# Minibinder variants against a Microthrix toll/interleukin-1 receptor domain-containing protein

Target, possibly a single domain of the protein: MIEPDPTPEEPHSPLLKGFVSYAEFDIALVDRFLDLLRPRLDSAAGFRVDAWFARRHLATGHRWQEEIDRAMVESDFGLFLVSPAFLVSDYIGTEELPHFLNRDDAIILPVGLETVNLQTANLKGLEQHQIHRLRQKGKPQRQWFSECGGMNLKRFCDQLVQDMTTRFDENGLLG

Starting binder: NHFLNDLKRYLKVVEDGAVKSERTKDTPVSFLENRIERGDLSPEEEAIARKIIALLIEQFAQQ

Here is the predicted structure of the unmutated complex.
């Protein structure tokens, strides 16, 4: 029996382009979330992520709108960091969500950043998507990132990467 | 004007008591304070931003 050596495949892991959408009012919480998420994305097996993290575009001069539009069109997936500020944001509600949600070729990954009442809130077109929140053994209620403390902050991000891997695999992006 | 509309809508969210963060620093307080310090807000924007800051601080002090 002759089996090929599997060793040289790592440079061939698929590179996925990610778009991260958030309300600028949330920047402090977003920075904390992304600081925890990035190392876990960087170490994920089976894919690599080239993510446009929007915190830098707030400082861009005349072209930030065009850069955001290009990033949305080129992305394979979007992380939408759901919060009260996110849902009331005029720019997100008029410019980002509608243009992204109308694509049938992108994966939409809503993330529960700060608590929103899912039964009463206008989710701006995200109603058909499950918003990621921490699942805990023996607890029926899932935690939003803003409700997490200590190790649960890390577990929130670990579970998100697991869910992303499943979604990418289901959509044929890992093969 | 997206920013003014965002301020107005977010003020409503705070007034309704819908902001539930574990820590004040995870709220927009610091973001809004920086915008006021930069001095690039209209008088209406600054007034609303200061009201949001005051309400958030008051709500956390009462927890």
């Amino acid at each position: 029996m002759i089996e090929p050596d599997p060793t040289p495949e790592e440079p061939h892991s698929p590179l996925l382009k990610g778009f991260v959408s958030y309300a600028e009012f949330d920047i402090a919480l977003v920075d904390r979330f992304l600081d925890l998420l990035r190392p876990r994305l960087d170490s994920a097996a089976g894919f690599r992520v080239d993510a446009w993290f929007a915190r830098r575009h707030l400082a861009t001069g005349h072209r930030w709108q065009e850069e955001i539009d290009r990033a949305m069109v080129e992305s394979d997936f979007g992380l939408f960091l759901v919060s009260p500020a996110f849902l009331v944001s005029d720019y997100i509600g008029t410019e980002e969500l509608p243009h992204f949600l109308n694509r049938d070729d992108a994966i939409i990954l809503p993330v529960g950043l700060e608590t929103v009442n899912l039964q009463t809130a206008n989710l701006k077109g995200l109603e058909q998507h499950q918003i990621h929140r921490l699942r805990q053994k023996g607890k029926p209620q899932r935690q939003w990132f803003s409700e997490c403390g200590g190790m649960n902050l890390k577990r929130f991000c670990d579970q998100l990467v697991q869910d992303m891997t499943t979604r990418f695999d289901e959509n044929g992006l890992l093969g | 004007n997206h920013f003014l509309n965002d301020l107005k809508r977010y003020l409503k969210v705070v007034e309704d008591g819908a902001v539930k963060s574990e820590r004040t620093k995870d709220t927009p307080v610091s973001f809004l304070e920086n915008r006021i310090e930069r001095g690039d807000l209209s008088p209406e924007e600054e007034a609303i931003a200061r009201k949001i800051i005051a309400l958030l601080i008051e709500q956390f002090a009462q927890q």

All structures and mutation effects described here come from computation rather than experiment.

## 1. R9N and T27S

Together, R9N and T27S are predicted to improve binding. In the binder's first helix, N9 gives up arginine's salt bridge to target D90 but still hydrogen-bonds to the V88 backbone. In the second helix, S27 only grazes target F25 and A28. Binder H2 and D6 gain hydrogen bonds to target E95, S89 and the Y91 backbone, which may explain the gain, although neither mutation can be credited alone. This variant becomes the incumbent.

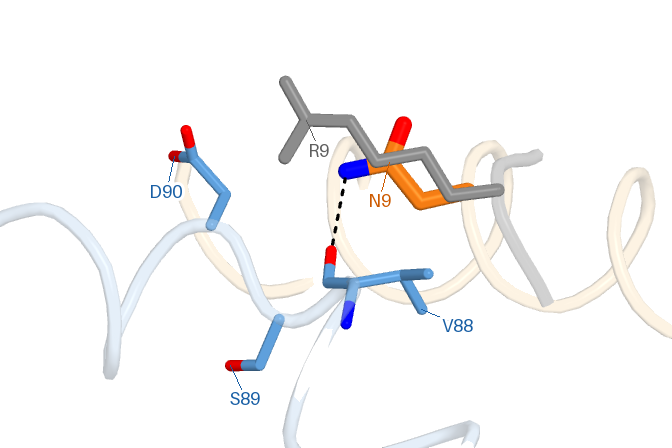
R9N beside target V88, S89 and D90, with the old side chain in gray, the new one in orange and target residues in blue. In every panel, a dashed line is a polar contact in that particular model; the text counts only contacts that most of the models share.

## 2. H2R and Y10F

Predicted affinity falls sharply with H2R and Y10F, both in the first helix. R2 trades histidine's hydrogen bonds to target D90 and E95 for a salt bridge to E95 alone, and binder D6 loses its bond to the Y91 backbone. F10, lacking tyrosine's hydroxyl, adds nonpolar contact with target P84 and V88. Disrupted polar contacts are a plausible cause, but the two effects are not separated.

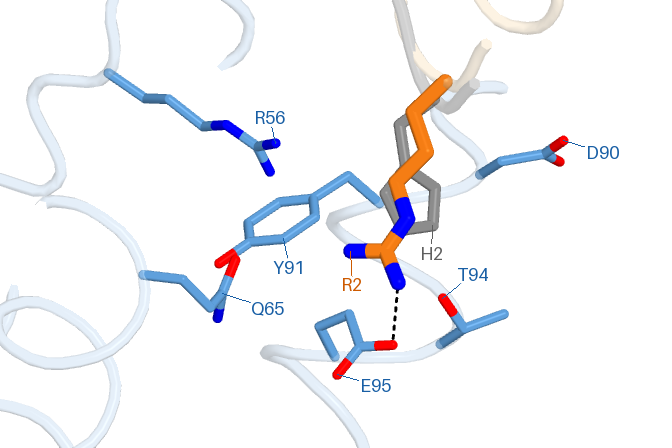
H2R with target D90, Y91, T94 and E95.

## 3. P28A

P28A outperforms the incumbent in silico. Proline in the second helix rests against target F25, whereas alanine forms a backbone-to-backbone hydrogen bond with it. The likely reason is that alanine supplies the amide hydrogen that proline lacks while adding little bulk. Binder S21 and T24 also gain hydrogen bonds to target E114. The new incumbent carries R9N, T27S and P28A.

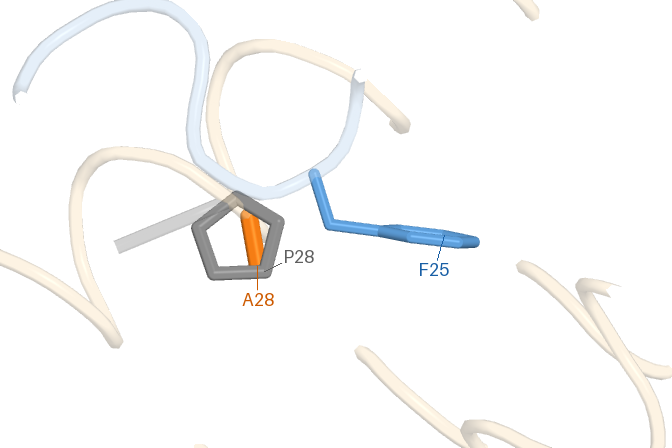
P28A next to target F25.

## 4. L32F

L32F is inferior by the score. Both side chains lie against target F25 from the second helix, so the aromatic ring finds no new partner. The contacts do not explain the decline, though the flexible leucine may simply fit better.

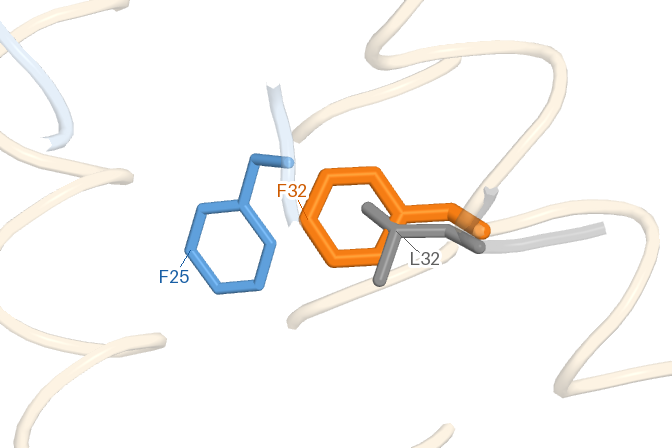
L32F next to target F25.

## 5. T24A

Computed binding is about unchanged by T24A, and the incumbent stays. Alanine in the second helix still touches target E114 but cannot form threonine's hydrogen bond to it. The backbone of binder K20 gains a bond to E114, which may compensate.

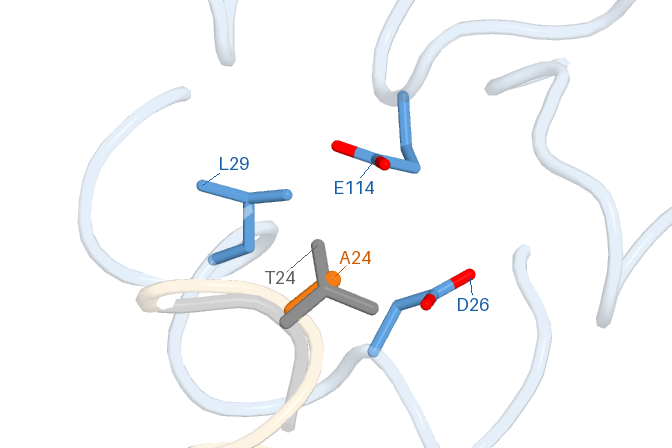
T24A with target D26, L29 and E114.

## 6. A18E

A18E performs on a par with the incumbent in silico and is not kept. Either residue in this binder loop only brushes target P84, so the added charge apparently has little to act on.

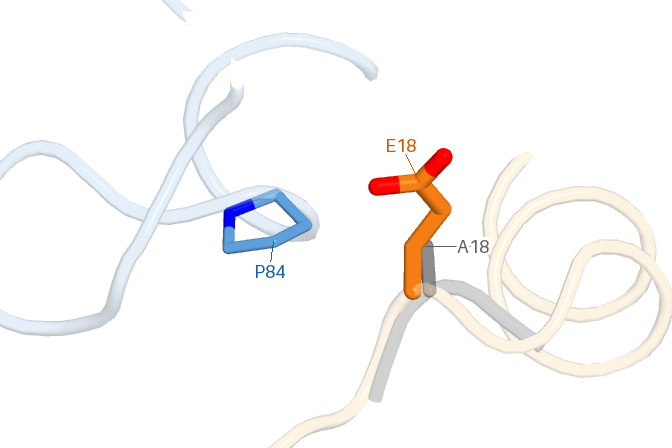
A18E near target P84.

## 7. F31R

F31R is predicted to impair binding severely. Phenylalanine in the second helix lies against target E24 and F25. Arginine forms a salt bridge with E24 and reaches I27, but leaves F25. Binder L7 also loses F25, and S21 loses its bonds to E114. A charge pair appears to be a poor substitute for a ring against this aromatic target residue.

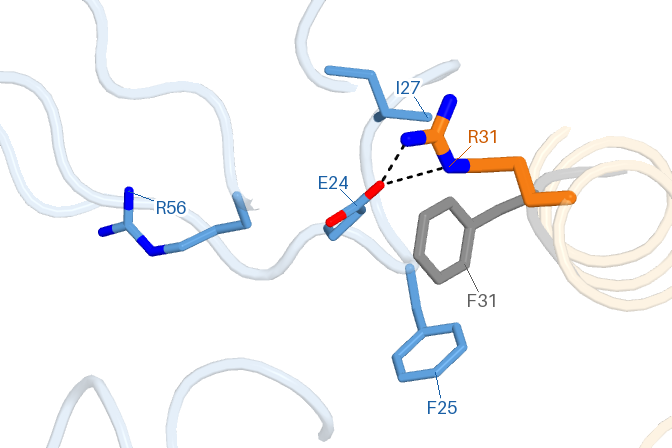
F31R with target E24, F25, I27 and R56.

## 8. K20Q and F31T

Computed binding goes down with K20Q and F31T. In the binder loop, Q20 is as marginal to target E114 and T115 as lysine is. T31 still touches target E24 and F25, but offers much less surface than a ring. That is the likelier cause, given F31R, and a new salt bridge from binder R35 to E24 does not rescue the variant.

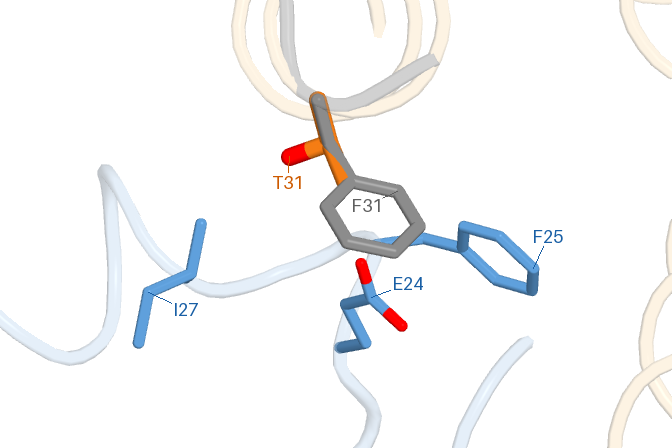
F31T with target E24, F25 and I27.

## 9. S21Y and R23Y

The pair S21Y and R23Y underperforms by a wide margin in silico. In the loop, Y21 replaces serine's hydrogen bonds to target E114 with packing against E114 and S146. In the second helix, Y23 removes a positive charge near target R32, contacts A28, L29 and R32, and hydrogen-bonds to the A28 backbone. These contacts do not clearly account for the loss; two bulky rings may be hard to accommodate here.

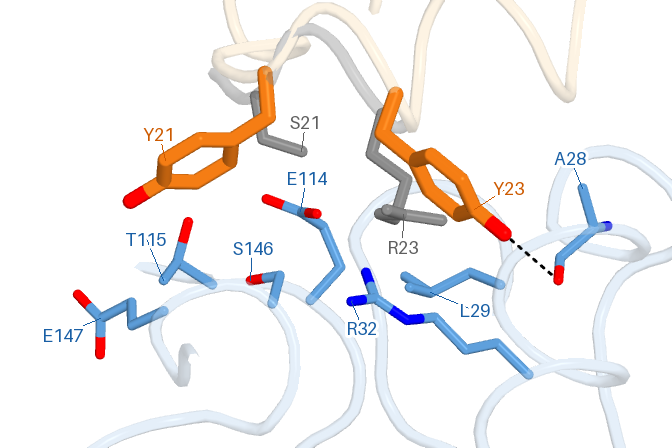
S21Y and R23Y with target A28, L29, R32, E114 and S146.

## 10. S27Y and F31N

With S27Y and F31N, predicted affinity drops steeply. In the incumbent, binder S27 hydrogen-bonds to the backbone of target F25, I27 and A28. Tyrosine, probably too long for that role, bonds to target E24 instead. N31 loses target F25 and scarcely reaches E24. Either second-helix mutation could be responsible.

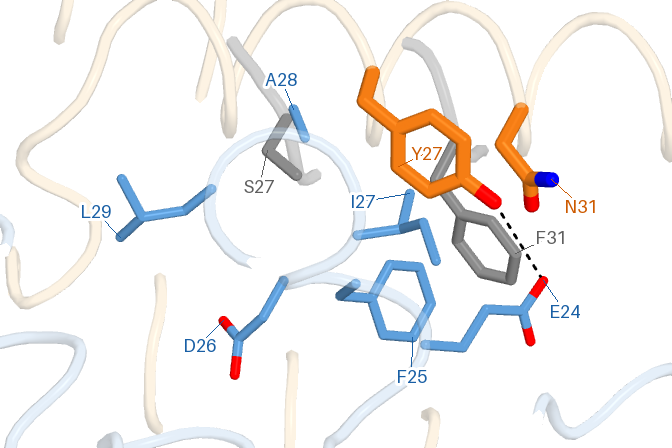
S27Y and F31N with target residues E24 through L29.

## 11. A18G

A18G is equivalent to the incumbent by the score and is not adopted. Glycine, like alanine and glutamate, makes only a glancing contact with target P84, suggesting that this loop side chain contributes little.

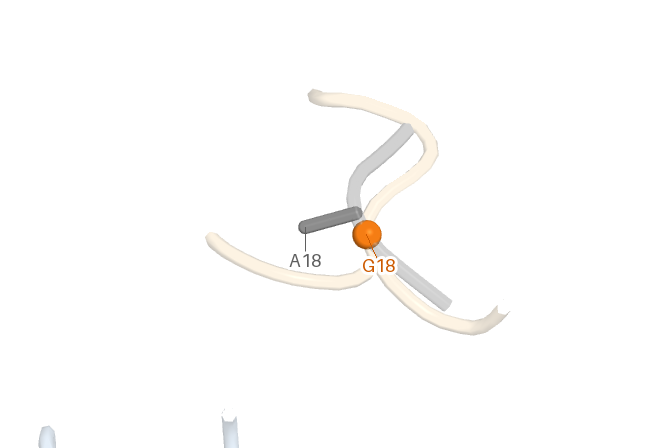
A18G, with no target residue close enough to be drawn.

## 12. S21R

Predicted affinity holds roughly steady with S21R, leaving the incumbent in place. Arginine gives up serine's hydrogen bonds to target E114 and lies along E114, S146 and E147. Those bonds therefore seem replaceable, and their loss alone is unlikely to explain variant 9.

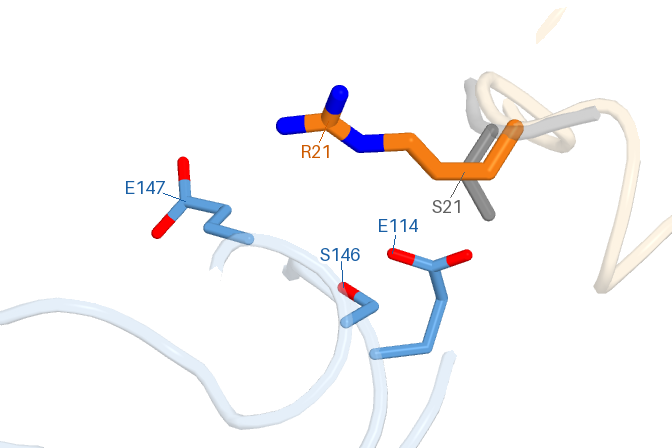
S21R with target E114, S146 and E147.

## 13. A28I

Computed binding goes far down with A28I. Isoleucine touches target F25 but loses alanine's backbone hydrogen bond to it, and binder S21 and R23 lose contacts with target E114 and L29. Isoleucine does have an amide hydrogen, so its branched side chain probably holds the two backbones apart.

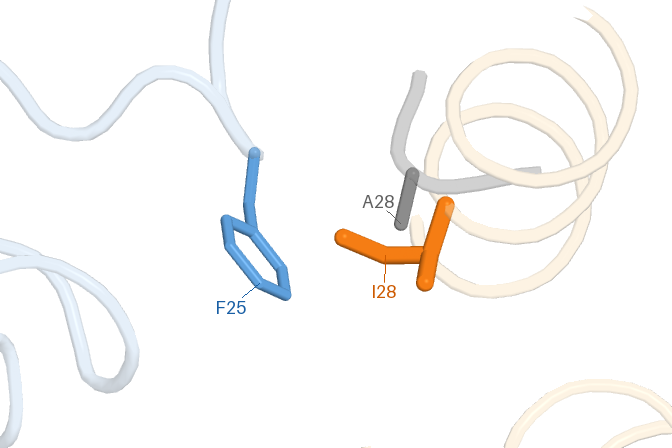
A28I next to target F25.

## 14. F3H and F31Y

F3H with F31Y is predicted to leave binding much as it is, and neither is carried forward. In the first helix, F3 just skims target E24, and H3 has no lasting target contact. Y31 preserves the contacts with target E24 and F25, consistent with a preference for an aromatic ring there.

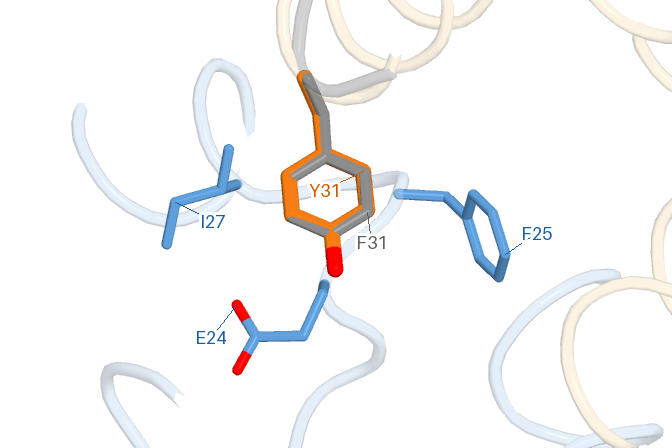
F31Y with target E24, F25 and I27.

## 15. K20F and R23N

The variant with K20F and R23N roughly matches the incumbent in silico and does not replace it. Position 20 shifts from the fringe of target E114 and T115 to contact with P84. N23 removes the like-charge pairing with target R32 but largely withdraws from L29. These effects may be small or may cancel.

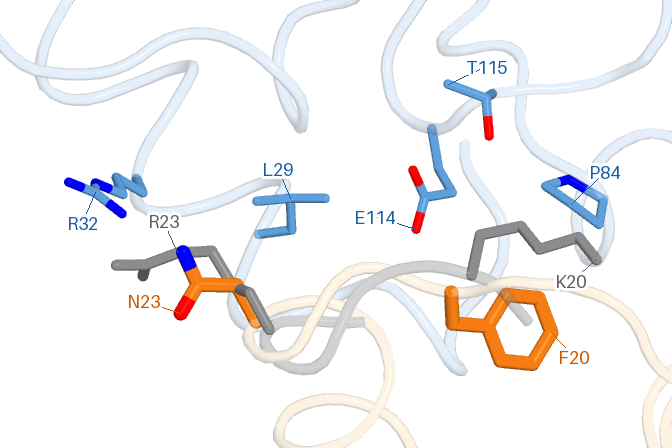
K20F and R23N with target L29, R32, P84, E114 and T115.

## 16. L7A and S27D

L7A with S27D is far inferior by the score. In the first helix, A7 hardly reaches target F25, which leucine contacts directly. D27 gains a salt bridge to target R32 but loses serine's bonds to the target backbone, perhaps because a carboxylate cannot donate hydrogen bonds. Binder H2 and N5 also lose their bonds to D90. Either mutation may drive the decline.

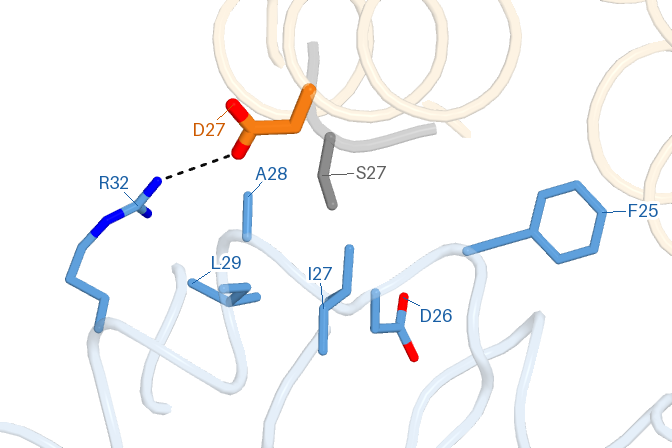
S27D with target residues F25 through L29 and R32.

## Best design and what the target favors

The best design is variant 3, which carries R9N, T27S and P28A and is predicted to bind far better than the starting binder.

Final sequence: NHFLNDLKNYLKVVEDGAVKSERTKDSAVSFLENRIERGDLSPEEEAIARKIIALLIEQFAQQ

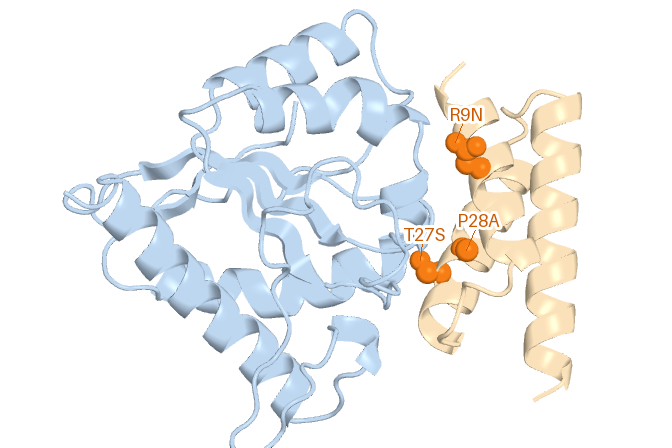
The final complex, with the target in pale blue, the binder in pale orange and side chains that differ from the start as orange spheres.

The predictions favor a nonpolar surround for target F25, supplied by binder L7, Y10, F31 and L32. Position 31 appears to need an aromatic ring, while leucine is preferred to phenylalanine at 32. Against the target backbone from F25 to A28, they favor small residues: alanine at binder position 28, with its free amide, and probably serine at 27.

Around target V88, S89, D90, Y91 and E95, they favor compact hydrogen-bonding side chains, provided by binder H2, N5, D6 and N9. Binder positions 3, 18, 20, 21, 23 and 24 each tolerate at least one substitution, although paired tyrosines at 21 and 23 fare badly.

The predictions argue against proline or branched bulk at binder position 28, small or charged residues at 31, and trading backbone hydrogen bonds or F25 contact for a salt bridge.